A nanobody against CsgE, change by change

The starting design is a nanobody of 119 residues, which sits against a helical face and the neighbouring strands of the curli assembly and transport component CsgE from Hymenobacter. All structures and outcomes described here are computed predictions, and none was measured.

Target sequence: MASQRQRAKLGPEASGLVLDQTITKIGHDFYDQFYSRWEAPNGIDDFTVVIGEKPSRGNNAIITVTVNNEQLLEFPLQGKEEIIMDASQQAIEIASNSLQESFNLSQQLERGNKQALETY

Starting nanobody: QVQLVESGGGLVQAGGTLKLSCAASGSISSIRNMAWYRQAPGKQRELVASIGYEISIYYADSVKGRFTISKDNAENTLYLRMNSLKPEDTAVYYCKASSYDREGRYDYWGQGTQVTVSS

Predicted complex (target, then binder):
């Protein structure tokens, strides 16, 4: 059975998921750091973030970060605490910004569609 | 403590090019990643591009292929070269640096530089 940890972040109204699909200790440590500090952007409560891992030839994990079925990041990660902390925080900022950007775009498209319908 | 000073903003016509600079000073040896953010009137601040030790380079979809982030480690200066500028790129651009020490991670922000792209 694939072990996906489904967790709602913050408050009873949050429905977003941050899933752990990592394999190695490095991957699980990255996920734990990511999850512990993750806060969904204000007003965005419907999302899925997947922290994953690809096979690696070296001593590094290959971490992936996917937001709403779009892979944003893929990078090698060493198993040192300060490196995992820094990488997880950067990944949080990137994932959060991607959610915000997608939300803003969808709001602009909805307003534009309503305005175009009213033009004539 | 880290100080960031942006420069290179200005008024440019659509299709034009600008190069932003962010000079970092102070306790810069602990900086692990740097980034450019922007904020247009009435919109939230958004990440444009970042460069770091672990996640080497990232670009937002809206600027990918047009903007290039780079860092001169000898001068401790972050750059953003912006090509094929569009009116939608009009914003205040902010430099951000993140550092790490034994007590945690700290974020530093510049005051911003205005970029205005006219039709």
């Amino acid at each position: 059975m694939a072990s996906q940890r489904q967790r709602a972040k913050l408050g009873p109204e949050a429905s977003g998921l941050v899933l752990d699909q990592t394999i190695t200790k490095i991957g699980h440590d990255f996920y734990d750091q990511f999850y512990s500090r993750w806060e969904a952007p204000n007003g965005i409560d419907d999302f899925t973030v997947v922290i994953g891992e690809k096979p690696s030839r070296g001593n590094n994990a290959i971490i992936t970060v996917t937001v709403n079925n779009e892979q944003l990041l893929e990078f090698p990660l060493q198993g040192k605490e300060e490196i995992i902390m820094d990488a997880s925080q950067q990944a949080i900022e990137i994932a959060s910004n991607s959610l915000q950007e997608s939300f803003n775009l969808s709001q602009q498209l909805e307003r534009g569609n309503k305005q175009a319908l009213e033009t004539y | 403590q880290v100080q960031l000073v942006e420069s290179g903003g200005g008024l440019v016509q659509a299709g034009g090019t600008l190069k932003l600079s962010c000079a970092a000073s102070g306790s810069i040896s602990s900086i692990r990643n740097m980034a450019w953010y922007r904020q247009a009137p009435g919109k939230q601040r958004e990440l444009v591009a970042s460069i770091g030790y672990e996640i080497s380079i990232y670009y937002a979809d809206s600027v990918k292929g047009r903007f290039t982030i780079s860092k001169d480690n000898a001068e401790n200066t972050l750059y953003l070269r912006m090509n094929s500028l569009k009116p939608e790129d009009t914003a205040v651009y902010y430099c951000k640096a993140s550092s790490y020490d034994r007590e945690g991670r700290y974020d530093y922000w510049g005051q911003g530089t205005q970029v205005t792209v006219s039709s």

Numbering runs sequentially along each chain and follows no antibody scheme. The binder's CDR2 lies between the target's strand residues L73 and F75 and the helix bearing A87, Q90 and I94. CDR1 meets that helix at D86 and Q90, CDR3 at E82, Q89 and E93, and the framework further along, around N97. Each round alters the running best, initially this design, and is compared with it. Changed residues are always the binder's, and the partners they touch are the target's.

The first round makes the CDR2 changes E54D and I55S. E54 rests on I83 and A87, while I55 lies against L73, F75, Q90, A91 and I94, with a backbone hydrogen bond to Q90. The variant ranks far worse, and no reliable pose is predicted. Both side chains shorten, and serine plausibly leaves a largely nonpolar patch uncovered.

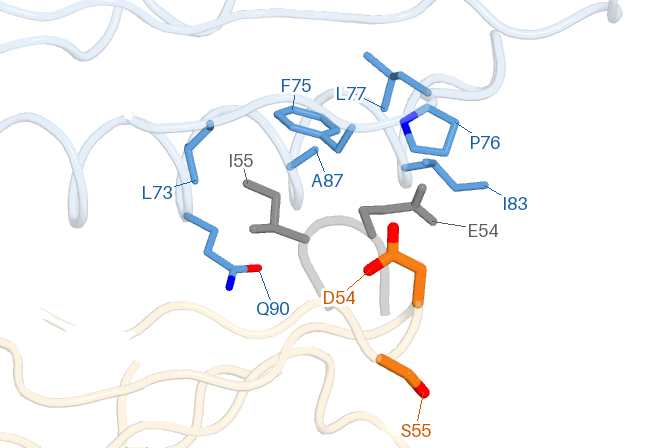
I55S and E54D laid onto the earlier pose near target L73, F75, I83 and Q90, with old side chains gray, new ones orange and target residues blue. These views use one predicted model apiece and draw its polar contacts as dashes; the discussion ignores those that don't recur across predictions.

The second round pairs R32T with I55F. R32, in CDR1, forms a salt bridge with D86, and I55 covers the patch just described. This too ranks far worse, without a dependable pose. Threonine cannot keep the salt bridge and a rigid ring may not fit where isoleucine did, so either could be responsible.

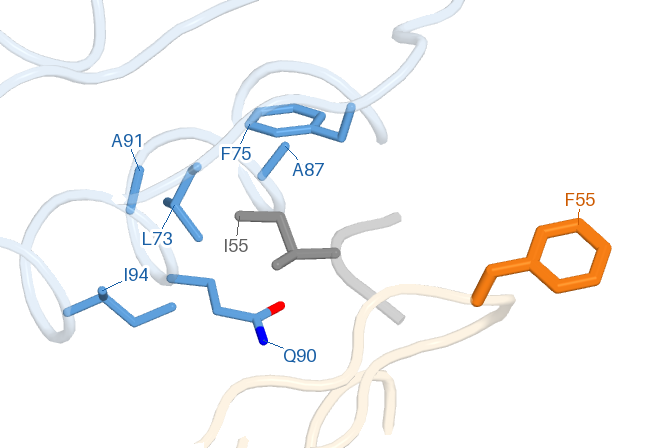
I55F laid onto the earlier pose, among target L73, F75, Q90 and I94.

Next come Y58M in CDR2 and R105Y in CDR3, where the old residues touch I94 and Q89 respectively. The result ranks worse. M58 keeps I94, and Y105 lies against A8, M85 and Q89, bonding backbone to backbone with A8. However, the pose shifts, parting binder N33 from Q90 and L47 from I94, and these losses may outweigh the gains.

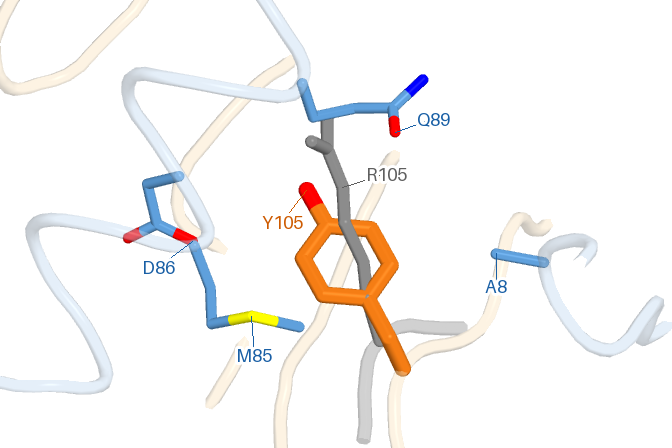
R105Y beside target A8, M85 and Q89, with the old binder laid onto the new pose.

The fourth round combines I55N, on the patch around F75, with R105E, next to Q89. It ranks far worse and yields no trustworthy pose. Asparagine is a polar substitute on a greasy surface, and glutamate would bring negative charge near the target's D86 and E93, so both are suspect.

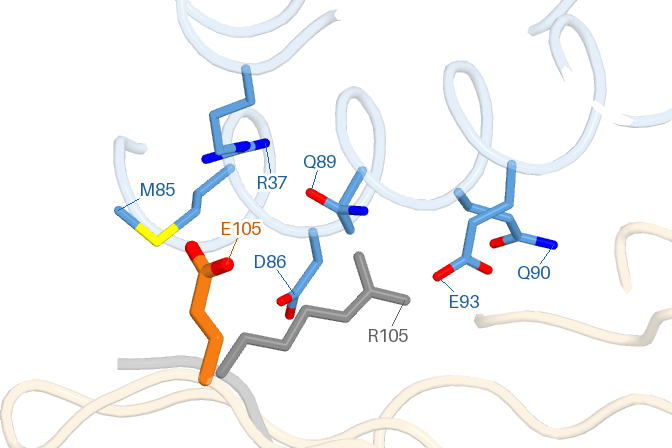
R105E laid onto the earlier pose, near target D86, Q89 and E93.

The fifth round makes I28V in CDR1 and S56I in CDR2, neither old residue having a steady partner. The design ranks better and becomes the running best. V28 still makes no steady contact, but I56 settles against F75, A87 and Q90 and hydrogen-bonds to Q90 through its backbone. As the pose shifts, binder E54 leaves I83 and A87, I55 leaves L73, and framework Q44 bonds to N104. Burying a nonpolar side chain between strand and helix is the likelier source of the gain.

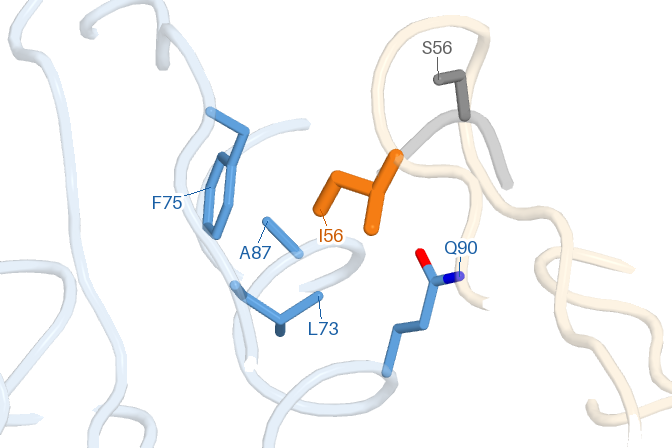
S56I with target L73, F75, A87 and Q90.

S99A and R105F follow, both in CDR3. S99 has no regular partner, and R105 now only grazes Q89 and E93. The pair ranks better and is carried forward. A99 stays clear of the target, while in a shifted pose F105 lies against R37, M85 and Q89 and forms a backbone bond with A8. Its ring probably suits the methionine and the nonpolar stems of the arginine and glutamine.

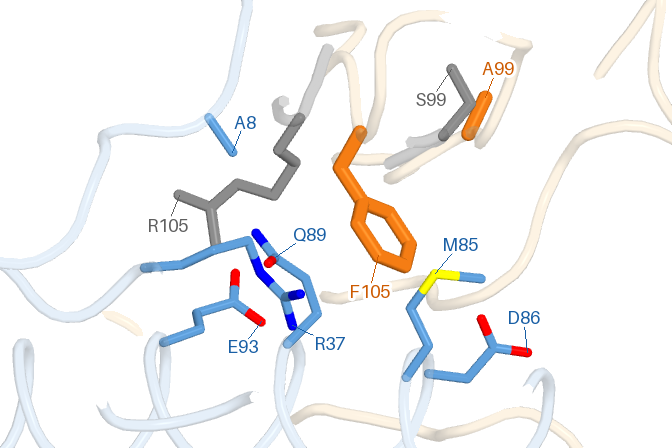
R105F and S99A, with target A8, R37, M85 and Q89.

The seventh round tries D101N and D107T in CDR3. D101 has a salt bridge with R5, and D107 a backbone bond with Q6, both near the target's N-terminus. The variant ranks worse. Neither replacement holds a steady contact, and the pose moves, separating binder N33 from Q90. A looser hold on the N-terminal segment may be the cost.

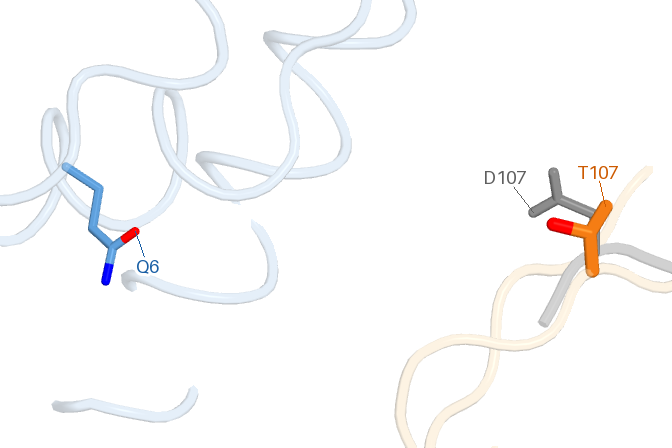
D107T beside target Q6.

Y58F and F105H then alter two aromatic residues: Y58, which covers L73 and I94, and F105, which sits on R37, M85 and Q89. The ranking is worse. F58 keeps its partners, but H105 merely brushes Q89, and binder I55 slips off F75 as the pose shifts. The smaller, more polar histidine ring seems the more probable cause.

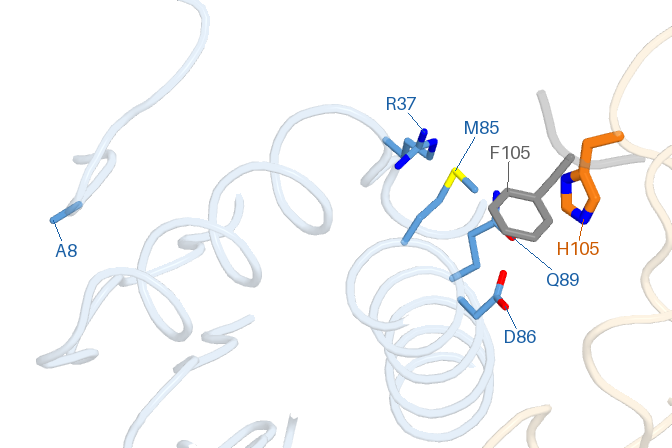
F105H with target A8, R37, M85 and Q89.

The ninth round reverts position 56 with I56S and adds F105Y, so altering the contacts with F75, A87 and Q90 and with R37, M85 and Q89. It ranks far worse. The pose shifts, and S56 hardly reaches Q90. Y105 keeps M85 and Q89 and hydrogen-bonds to D86, but loses R37 and A8. Binder E54 and I55 gain nonpolar contacts, apparently too little to replace those of I56.

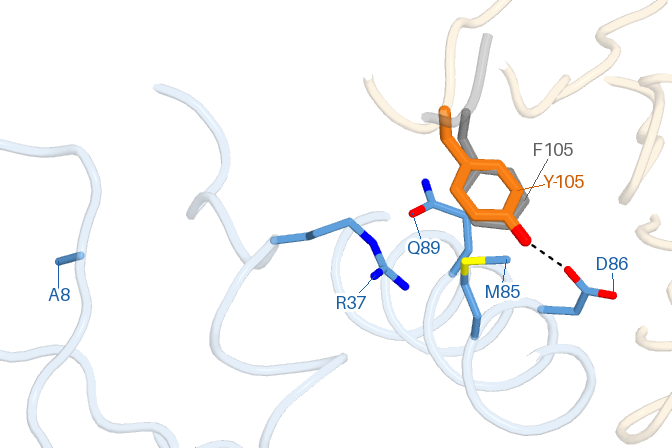
F105Y with target R37, M85, D86 and Q89.

The tenth round changes the same residues, from the same contacts, with I56A and F105R. Again the variant ranks far worse. A56 has no steady partner, and R105 touches Q89 and forms a salt bridge with E93. Binder Y37 also loses E93, and Y58 loses L73. The new charge pair evidently cannot offset the lost packing.

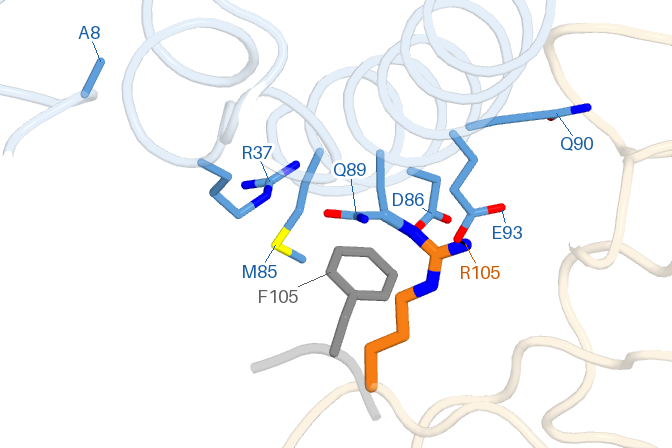
F105R with target R37, M85, Q89 and E93.

G52Q and I56Y come next in CDR2, where G52 only skims Q90 and I56 fills the space by F75 and A87. The design ranks far worse, and its pose cannot be placed with confidence. Both changes add bulk close to the helix, which suggests crowding, although losing glycine could also distort the loop.

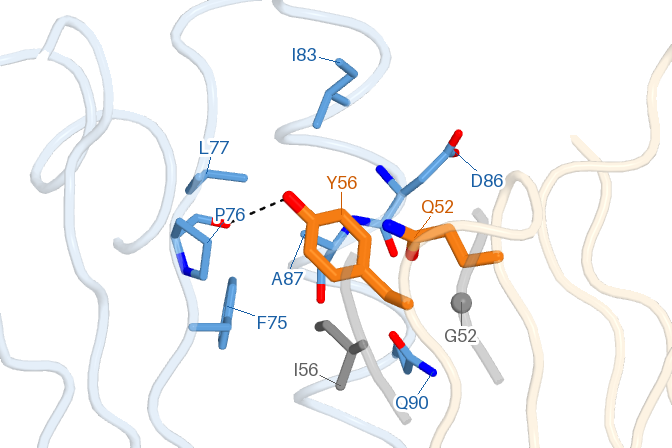
I56Y and G52Q with target F75, A87 and Q90.

The twelfth round introduces D101Y and E103W in CDR3. D101 pairs with R5, whereas E103 has no lasting contact. The variant ranks about the same and is not kept. Neither ring finds a steady partner, and binder I55 loses F75. The R5 salt bridge thus looks dispensable, hinting that the seventh round's decline had another source.

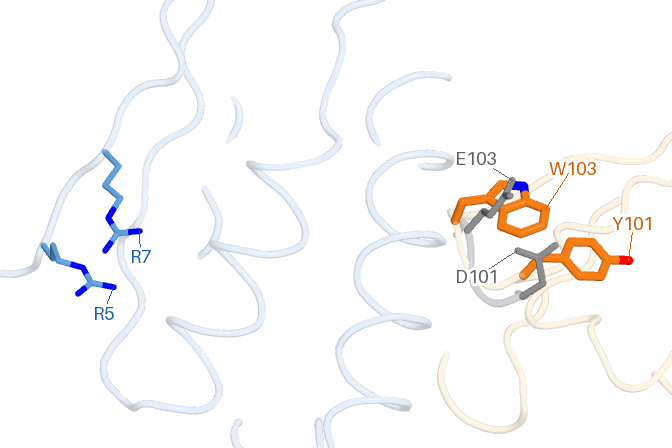
D101Y and E103W near target R5 and R7.

N33H in CDR1 is then combined with Y106S in CDR3. N33 bonds to the backbone of D86 and touches Q90, while Y106 lies along R5, Q6 and R7. The ranking is essentially unchanged, and the running best stands. H33 touches Q89 and Q90 and hydrogen-bonds to E93, while S106 lets go of the N-terminal segment. Gain and loss may cancel, or neither may matter much.

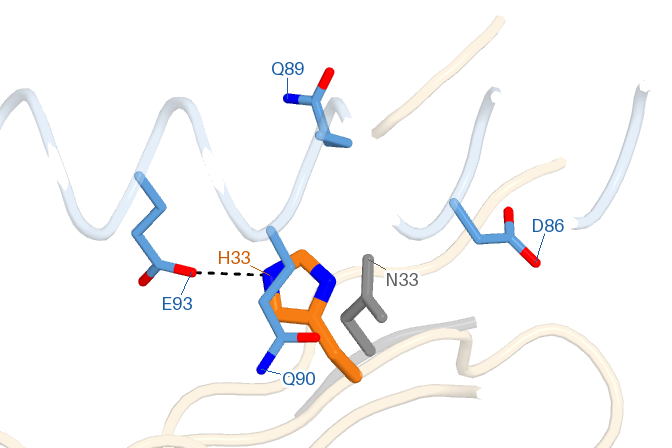
N33H with target D86, Q89, Q90 and E93.

The fourteenth round makes N33S, at the residue bonded to D86, and Y53S, at a CDR2 residue that just grazes D86. This design ranks better and takes over as the running best. S33 keeps Q90 but loses the hydrogen bond, and S53 still only grazes D86. The contacts do not explain the improvement.

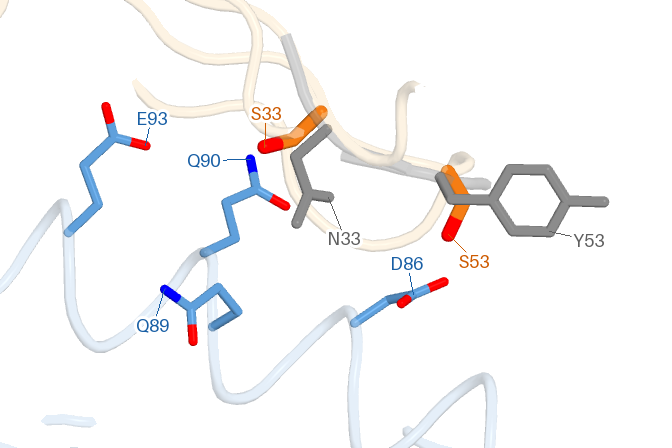
N33S and Y53S with target D86, Q89, Q90 and E93.

R32K and I56A follow. R32 now forms salt bridges with E82 and D86, and I56 touches L73 as well as F75, A87 and Q90. The variant ranks far worse. K32 touches both acids but bridges only to E82, A56 has no steady contact, and the shifted pose pulls binder Y37 from E93 and N97. Alanine at 56 has now accompanied a large drop with different partner changes, which points to the missing isoleucine without clearing the lysine.

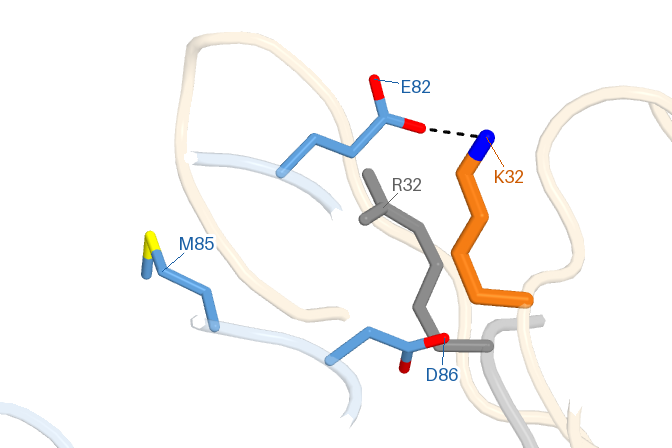
R32K with target E82, M85 and D86.

The sixteenth round pairs K96S with F105L in CDR3. K96 has a salt bridge with E93, and F105 rests on R37, M85 and Q89. The outcome is a far worse ranking. S96 loses its partner, L105 retains only Q89, and binder S33, Y37 and Y100 also shed contacts. The lost charge pair and the reduced nonpolar cover could each contribute.

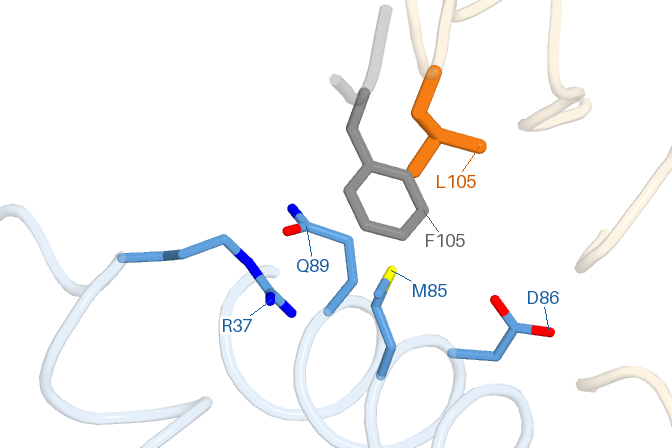
F105L with target R37, M85 and Q89.

S53F and Y58W enlarge two CDR2 residues, the first scarcely touching D86 and the second covering L73 and I94. The design ranks level with the running best, which stays. F53 makes no steady contact and W58 keeps the same partners, while at N97 a backbone bond from binder L47 replaces the contacts of Y37. The extra bulk seems tolerated but unused.

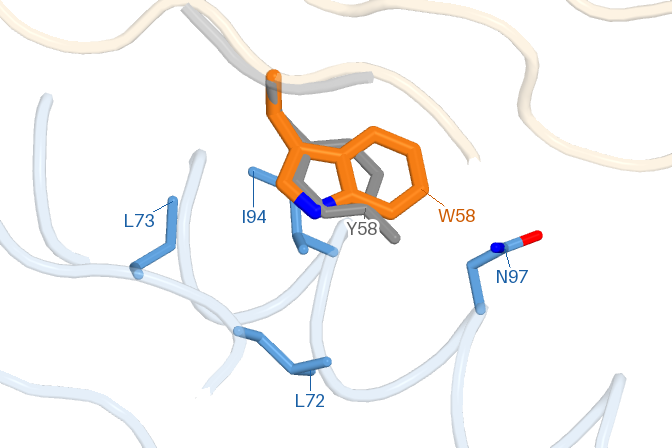
Y58W with target L72, L73, I94 and N97.

The eighteenth round makes S50T and I56M in CDR2. S50 hydrogen-bonds to Q90, and I56 lies between strand and helix. The ranking stays about the same, so neither is adopted. T50 adds a bond to E93 and packing against Q90 and I94, although binder S33 and K96 lose some packing. M56 keeps all the partners of I56, suggesting that a flexible nonpolar chain of similar size can serve.

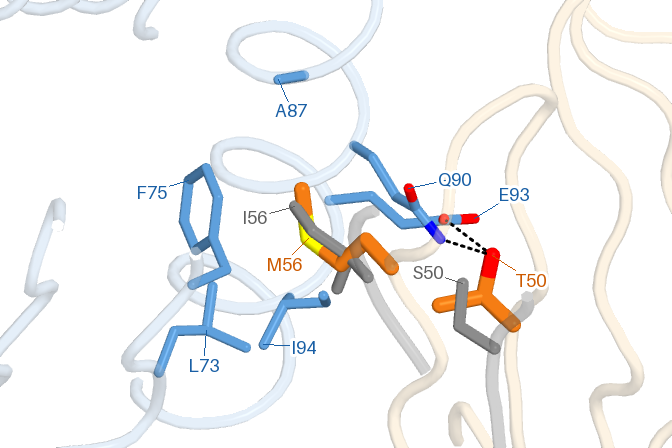
I56M and S50T with target L73, F75, Q90, E93 and I94.

I55L in CDR2 is then tried with Y100M in CDR3. By now I55 touches only F75, and Y100 rests on M85. There is no clear change in ranking, and the running best remains. In a shifted pose, L55 has no steady contact, M100 keeps M85, and binder E54 reaches I83. Position 55 appears to matter little with isoleucine at 56.

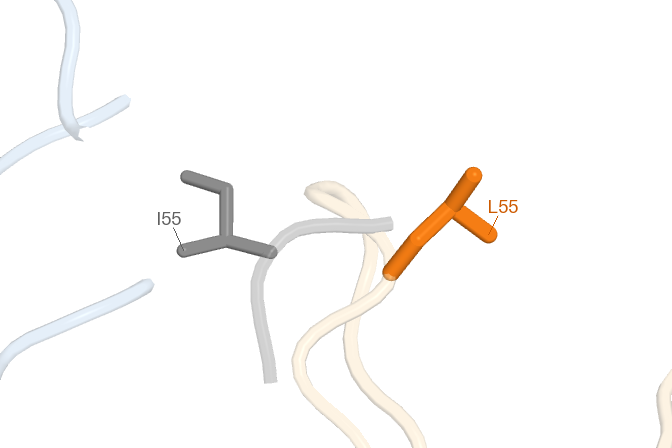
I55L, with the old binder laid onto the new pose and no target residue close enough to draw.

The best design overall is that of the fourteenth round, carrying I28V, N33S, Y53S, S56I, S99A and R105F. It ranks far better than the start, and its interface is predicted with confidence.

Final nanobody: QVQLVESGGGLVQAGGTLKLSCAASGSVSSIRSMAWYRQAPGKQRELVASIGSEIIIYYADSVKGRFTISKDNAENTLYLRMNSLKPEDTAVYYCKASAYDREGFYDYWGQGTQVTVSS

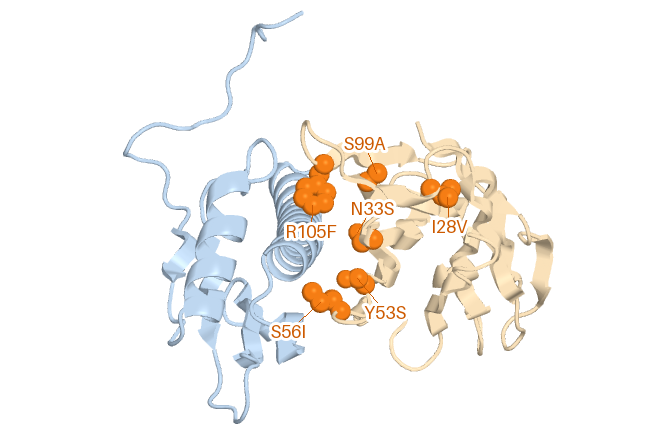
The whole final complex, with the target pale blue, the binder pale orange and side chains that differ from the start as orange spheres.

Because changes came in pairs, the roles of single residues remain inferences. The predictions chiefly favor nonpolar packing at two sites. Binder position 56 suits isoleucine or methionine against the target's L73, F75, A87 and Q90, supported by an aromatic residue at 58 over L73 and I94. Position 105 fares best with phenylalanine against R37, M85 and Q89. Around these, the favored designs keep R32 facing the target's E82 and D86, K96 facing E93, small polar residues at 33 and 50 by Q90, and framework Y37 and L47 near N97.

The predictions disfavor variants with serine, alanine or tyrosine at 56, those replacing F105, and those removing R32 or K96. Polar residues or phenylalanine at 55 also fared poorly in the starting pose. Large rings at 53, 101 and 103 bring no predicted benefit, so bulk appears useful only where this target offers a surface that fits it.